# Side chains at the interface of a minibinder and a GyrI-like protein

The target is a GyrI-like domain-containing protein from Bacteroidota, possibly one domain of a longer chain. Its site combines exposed phenylalanines, a largely nonpolar helix face and polar groups on nearby loops and strands.

Target sequence: MIPSIKLIPYKKLVGLSLNMSFADNKTAELWRSFMPRRKEIANAISNDLYSLQVYSENFFSQFNPTTEFTKWALVEVTDFNEVPEGMQMFTLPEGQYAVFNYRGSSAKGAEVMGYILQEWLPQSGYQLDNRPHFEVLGEKYKNNSDESEEEIWIPIR

Starting binder, 78 residues: SVTQFAISVAIIMDILDNSDDPEEKLKPHLKFEKELEEALAGLSPSQPDDIKQVRMALKIVRKKIKELKEEIEIRRNQ

Predicted starting complex, target first:
């Protein structure tokens, strides 16, 4: 599996967030809250959904399943002039990413992520950068389907 | 390295919890438990931080497996 290396500009996004941990994962709760409200965002650039994780600088210095991180469900917007009540603004900084496309369910996604982090990244000549990790769920995304396609975006330097 | 392993385990655990369906989650968690057990068996006593991290991950994965099995049983009795 060979990624595309992309340098992307700053992005403006709007949506919802939850603090969670690996021991107390709230991803399903986040998306149940966000999806019914998605259409409230009037100035979306596309129908793409962003599943985004923000980690503290030293989050990965040791594995601790109780350490909290923030997960976001987001849509990219043209500006922050029309943010729905109770939603939050997120600014994704510009930067370089390794972009992996995969087909399959979330079980396949876990397998692909294992390959990326354990095999590809150590041999790539890159290091993880302290910027958000995210997935882009586009038109080919299908919940709980082996035919689902999505992008995994890994921040690199 | 220890840091790269910690990143891998953490992100894999996150992905496995993306679904709201306990039956859909159970099989991948069982597979990941087996992978962690194999990783633990392959570690040297000279790698105490790696051993500690794999054992912490196993504890959490096993707890999640137990909870998923209990939830599946509850749903079958409704």
């Amino acid at each position: 599996m060979i990624p595309s290396i992309k340098l992307i500009p700053y992005k403006k996004l709007v949506g919802l967030s939850l603090n969670m941990s690996f021991a107390d994962n709230k991803t399903a709760e986040l998306w149940r809250s966000f999806m019914p409200r998605r259409k409230e965002i009037a100035n979306a650039i596309s129908n793409d959904l962003y599943s985004l994780q923000v980690y503290s600088e030293n989050f990965f210095s040791q594995f601790n399943p109780t350490t909290e991180f923030t997960k976001w469900a987001l849509v990219e917007v043209t500006d922050f002039n029309e943010v729905p009540e109770g939603m939050q603004m997120f600014t994704l900084p510009e930067g370089q990413y390794a972009v992996f496309n995969y087909r399959g369910s979330s079980a396949k996604g876990a397998e692909v992520m294992g390959y990326i982090l354990q095999e590809w990244l150590p041999q790539s000549g890159y290091q993880l950068d302290n910027r958000p990790h995210f997935e882009v769920l586009g038109e080919k995304y299908k919940n709980n389907s082996d035919e689902s396609e999505e992008e995994i975006w890994i921040p690199i330097r | 390295s220890v840091t790269q392993f910690a990143i891998s385990v953490a992100i894999i655990m996150d992905i496995l919890d993306n679904s709201d369906d306990p039956e859909e989650k159970l099989k991948p968690h069982l597979k990941f438990e087996k992978e962690l057990e194999e990783a633990l068996a392959g570690l040297s006593p000279s790698q105490p931080d790696d051993i500690k991290q794999v054992r912490m991950a196993l504890k959490i994965v096993r707890k999640k497996i137990k909870e998923l099995k209990e939830e599946i049983e509850i749903r079958r009795n409704q």

The binder's first helix lays I11 and I15 against target M113, while its D14 forms a salt bridge with target K71. Its first and third helices both meet target F63. All structures here are computed, and every outcome rests on a prediction for the interface, with nothing measured. Each candidate is built from and compared with the reference, the best design so far.

1. What happens with A to I at position 6 and Q to A at position 53? Predicted binding is greatly reduced. In the reference, binder A6 on helix 1 and Q53 on helix 3 both touch target F63. The candidate has no reliable placement, so crowding by isoleucine and loss of the glutamine contact are only possible causes.

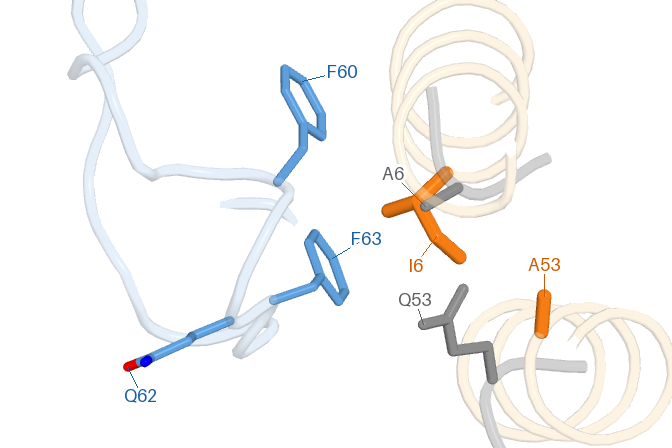
A to I at position 6 and Q to A at position 53 near target F60, Q62 and F63, with old side chains gray, new ones orange and target residues blue. These views use one predicted model apiece and draw its polar contacts as dashes; a bond that most other predictions lack is treated as absent in the text.

2. How does N to L at position 18 fare? It comes out behind in the prediction. Binder N18, on helix 1, only grazes target T27, and the leucine candidate cannot be positioned with confidence. The contacts leave this loss unexplained.

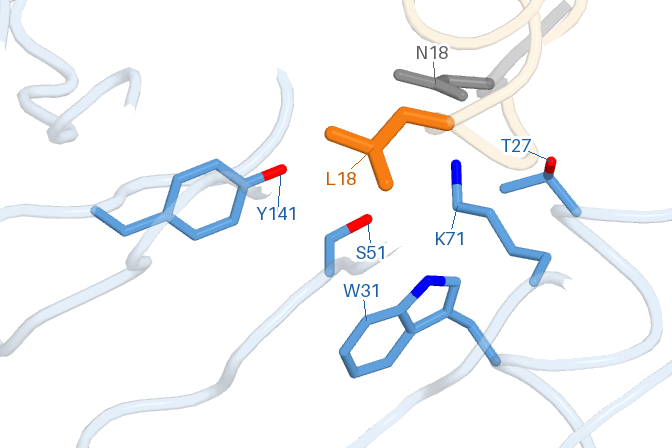
N to L at position 18, with target T27, W31, S51, K71 and Y141.

3. What follows from L to Y at position 16? The mutation is strongly disfavored by the calculation. Binder L16 rests against A110 on the target helix. No dependable pose emerges for tyrosine, whose long, rigid ring may not fit where the helices approach each other.

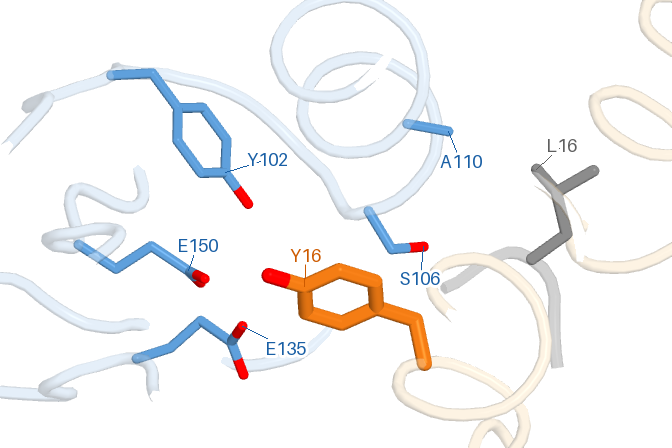
L to Y at position 16, overlaid on the reference pose, with target Y102, S106, A110, E135 and E150.

4. What if N to L at position 18 comes with A to M at position 57? Predicted affinity increases greatly, and this candidate becomes the reference. Binder L18 reaches target W31 and S51. M57, on binder helix 3, keeps alanine's contact with target F63 and adds P65, while binder Q53 and M56 let go of F63. Since L18 alone was disfavored, methionine makes the difference in this pairing, perhaps by steadying the binder against the target loop. Its effect without L18 is untested.

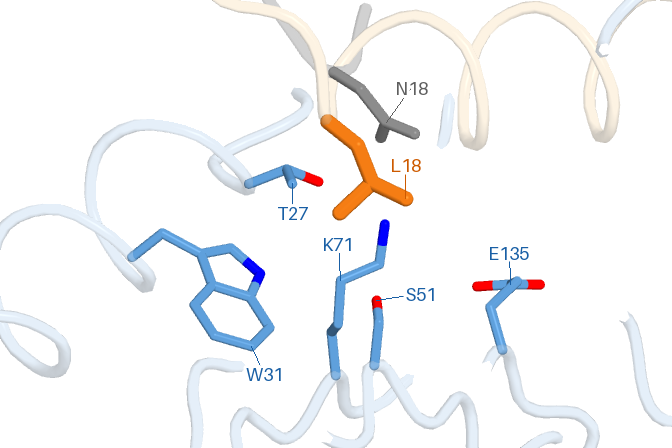
N to L at position 18, with target T27, W31, S51, K71 and E135.

5. Where does I to Q at position 12 lead? It comes out far ahead in the prediction and is carried forward. Glutamine keeps isoleucine's contacts with target A110 and G114 but leaves M113. Binder S8 gains a hydrogen bond to target Q118, and binder I11 and L16 reach target F22 and A107, respectively, although binder D17 loses target T27 and L18 loses target S51. A flexible, polar side chain may let helix 1 settle more comfortably.

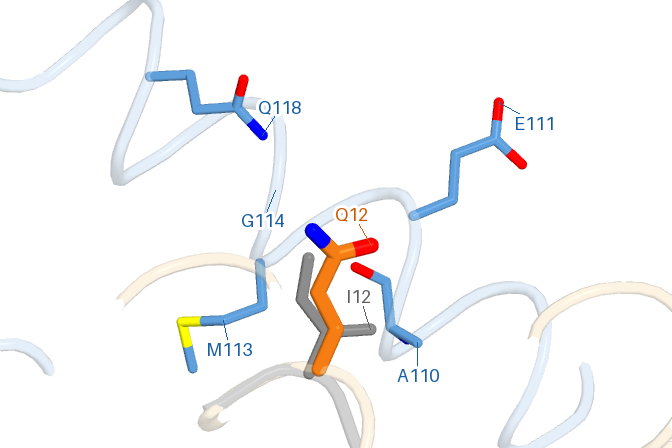
I to Q at position 12, beside target A110, M113, G114 and Q118.

6. What is the effect of A to T at position 10 with D to P at position 17? The predicted effect is strongly negative. Binder A10 sits against target F22 and F63, and binder D17 hydrogen-bonds to target N25, whereas the candidate has no trustworthy pose. Threonine could crowd the rings, and proline, lacking a backbone amide hydrogen, could disrupt helix 1. Either or both may be responsible.

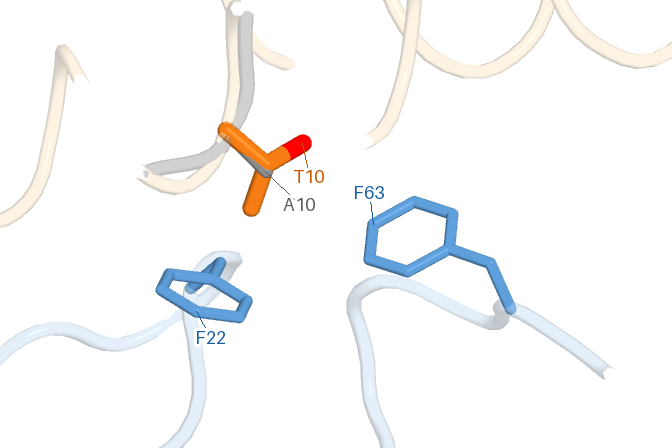
A to T at position 10, beside target F22 and F63.

7. How about I to M at position 11 and D to E at position 14? Predicted binding is essentially unchanged, so the reference stays. Binder M11 trades target F22 for H133. Binder E14 keeps the salt bridge to target K71 and moves its hydrogen bond from target N25 to target Q53, but lies near the like charge of target E135. Gains and costs may cancel.

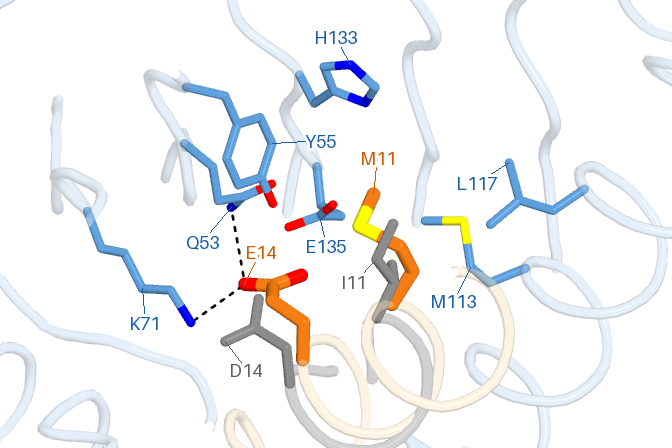
I to M at position 11 and D to E at position 14, with target Q53, K71, M113, L117, H133 and E135.

8. What comes of D to E at position 17 and Q to L at position 53? Predicted binding is improved, and both mutations enter the reference. Binder E17 touches target N25 and T27 without aspartate's hydrogen bond. Binder L53 replaces a hydrogen bond to the backbone of target F63 with nonpolar contact on that residue, and binder D20 loses its bond to target N144. Better packing may outweigh these polar losses, though neither mutation can be credited separately here.

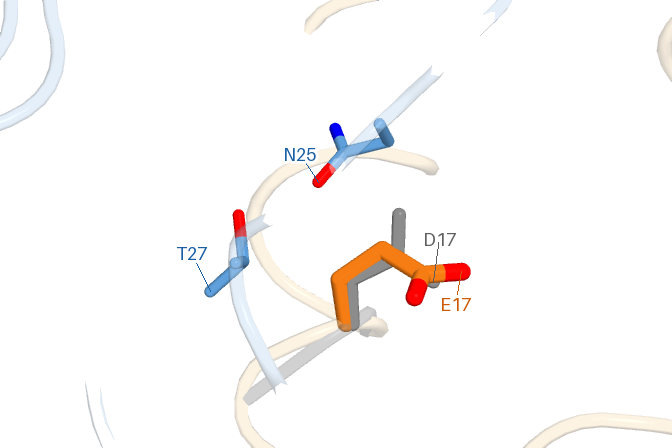
D to E at position 17, beside target N25 and T27.

9. How do F to T at position 5 and Q to W at position 12 compare? Predicted affinity decreases. Binder position 5 loses a faint contact with target Q118. W12 spreads over the target helix from G109 to G114 and hydrogen-bonds to the backbone of A110, but binder S8, I11 and I15 lose target L117, F22 and G109, respectively. The bulky ring may displace its neighbors, though threonine could also contribute.

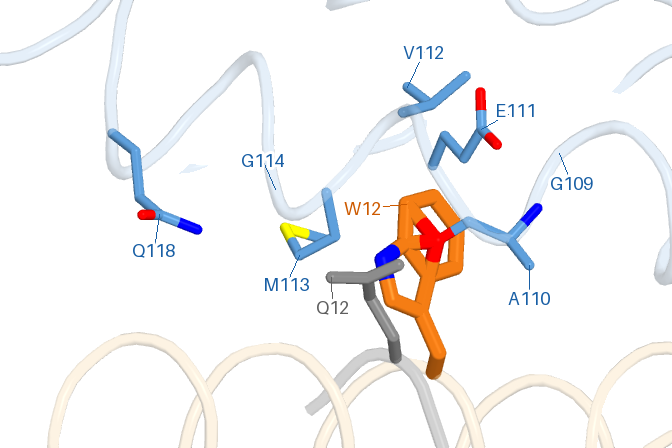
Q to W at position 12, with target G109 through G114 and Q118.

10. What about I to V at position 11 with D to N at position 21? The prediction is about level, and neither is kept. The shorter valine holds target M113 and L117 but gives up F22 and F60, while binder loop position 21 loses a marginal contact with target N144. Reaching the aromatic rings from position 11 appears dispensable.

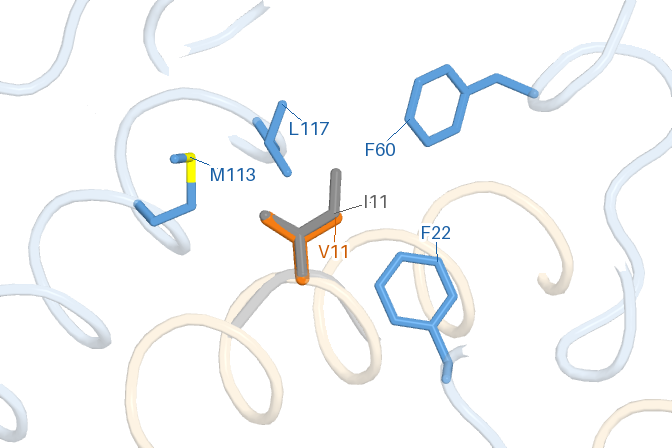
I to V at position 11, among target F22, F60, M113 and L117.

11. What results from A to S at position 6 and S to N at position 19? The predicted effect is roughly neutral, leaving the reference in place. Binder S6 meets target F63 more lightly than alanine does. Binder N19, in a loop, hydrogen-bonds to target S106, but binder E24 loses its bonds to the backbone of target S106 and A107. One polar attachment seems to replace another.

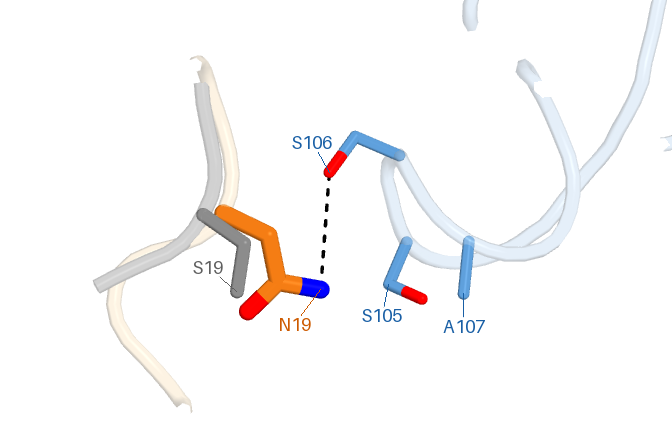
S to N at position 19, beside target S105, S106 and A107.

12. How does the calculation treat A to P at position 10 with M to R at position 56? The pair is heavily disfavored. Binder P10 keeps target F22 and adds F63, and R56 still touches target P65, while binder E24 and L53 stop resting against target A107 and F63. Proline may distort helix 1, or arginine's charge may suit its nonpolar neighbor poorly.

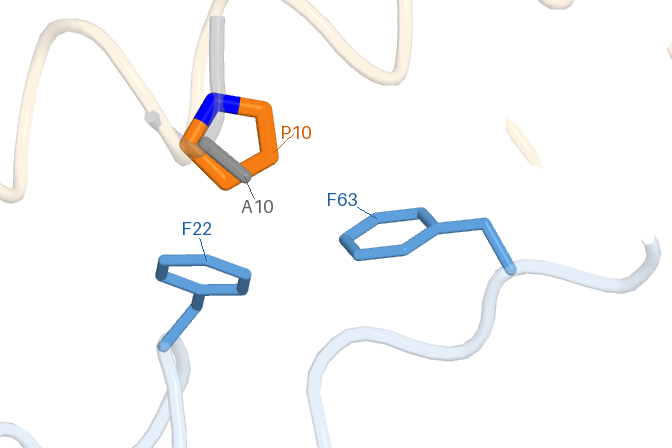
A to P at position 10, beside target F22 and F63.

13. What does I to E at position 7 do? Predicted affinity stays about the same, and isoleucine remains. Both side chains lie against target F60 and F63. Glutamate's methylene groups may supply that contact while its charged tip stays in water.

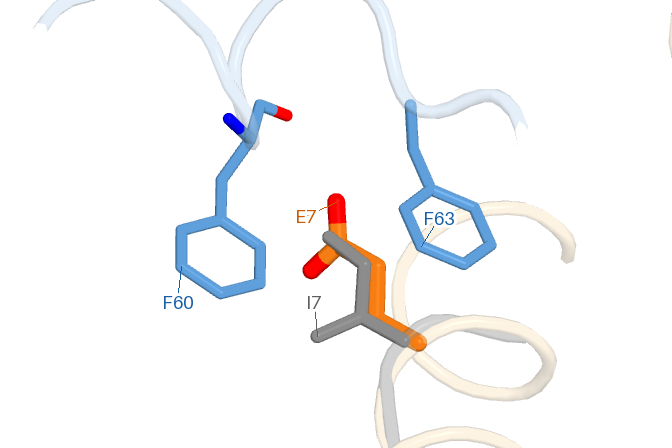
I to E at position 7, beside target F60 and F63.

14. And F to M at position 5? Predicted binding is effectively unchanged, as is the reference. Binder F5 only brushes target Q118 and methionine finds no lasting partner, suggesting that this position lies outside the main interface.

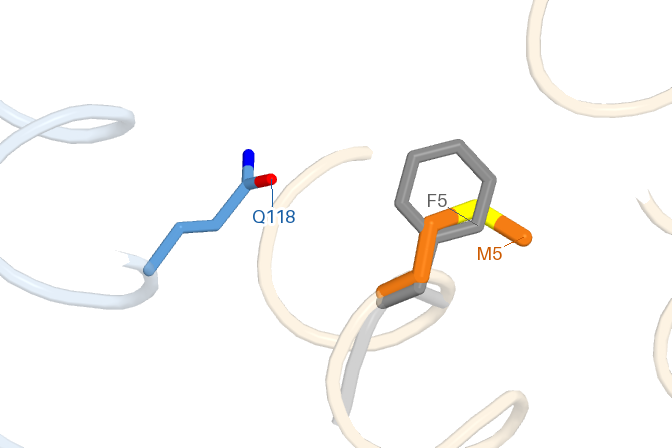
F to M at position 5, near target Q118.

15. Where does I to M at position 60 rank? It comes out about even in the prediction and is not retained. On binder helix 3, methionine keeps isoleucine's contacts with target A23 and P65 and adds F22. The cost of ordering a flexible chain may offset its longer reach.

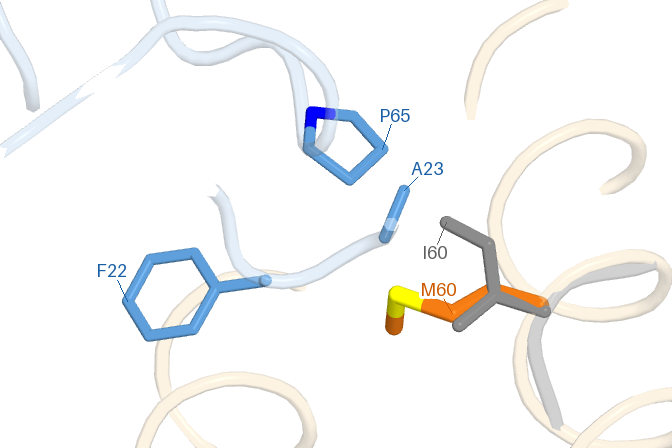
I to M at position 60, with target F22, A23 and P65.

16. What follows from I to L at position 11 and E to D at position 17? The calculation shows no clear preference, so the reference stands. Binder L11 preserves contact with target F22, F60, M113 and L117, while binder D17 regains the hydrogen bond to target N25. This hints that L53 mattered more in candidate 8, although the accompanying mutation here prevents a clean comparison.

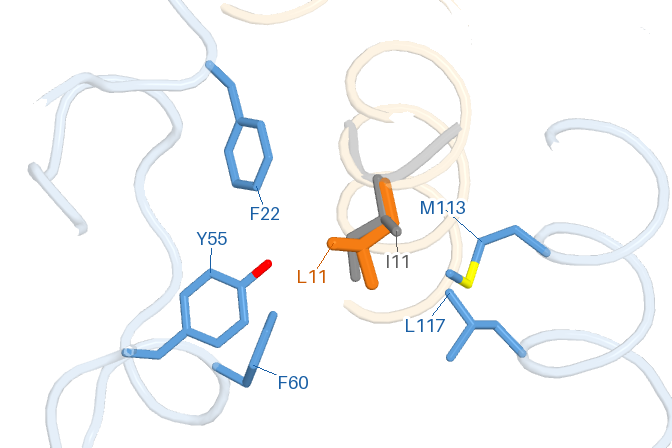
I to L at position 11, among target F22, Y55, F60, M113 and L117.

17. What happens with L to K at position 18? Predicted binding is about unchanged, and leucine stays. Binder L18 nestles against target W31, L137 and Y141, whereas lysine forms salt bridges with target E135 and E150. Binder D20 also regains its hydrogen bond to target N144. This region seems to offer nonpolar and acidic partners of similar value.

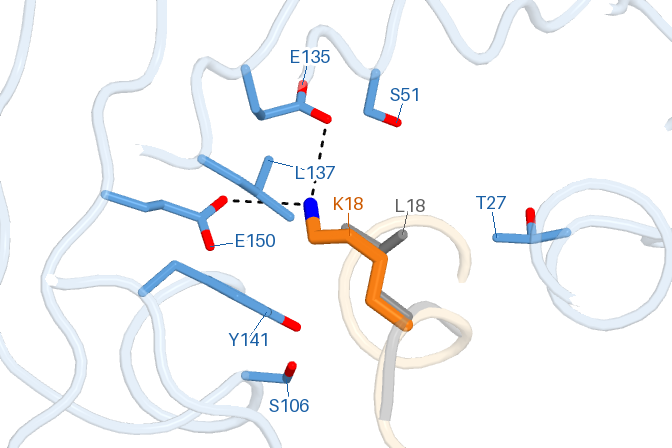
L to K at position 18, with target E135, L137, Y141 and E150.

The best design overall is candidate 8, far ahead of the start in the prediction and with a confidently modelled interface. It carries Q12, E17, L18, L53 and M57.

Final sequence: SVTQFAISVAIQMDILELSDDPEEKLKPHLKFEKELEEALAGLSPSQPDDIKLVRMMLKIVRKKIKELKEEIEIRRNQ

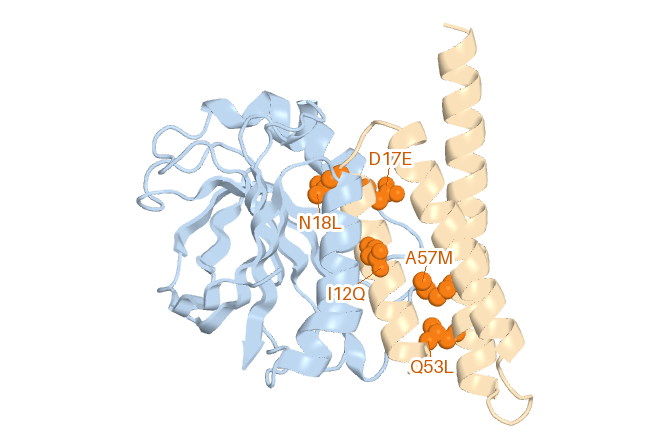
The final complex, with the target pale blue, the binder pale orange and side chains that differ from the start as orange spheres.

For this target, the predictions favor a binder whose first helix covers target F22, F60, F63 and the helix around M113. On the binder, that means small residues at positions 6 and 10, nonpolar ones at 11, 15 and 16, glutamine over isoleucine at 12, and an acid at 14 facing target K71. Position 17 accepts either acid, and 18 accepts leucine or lysine with M57 present. On helix 3, the favored design presents nonpolar L53, M56, M57 and I60 to target F63, P65 and A23. Binder positions 5 and 7 appear more permissive. The predictions argue against tyrosine at 16 and, less specifically because the mutations came in pairs, against proline in helix 1, beta-branched residues at 6 and 10, tryptophan at 12, alanine at 53 and arginine at 56.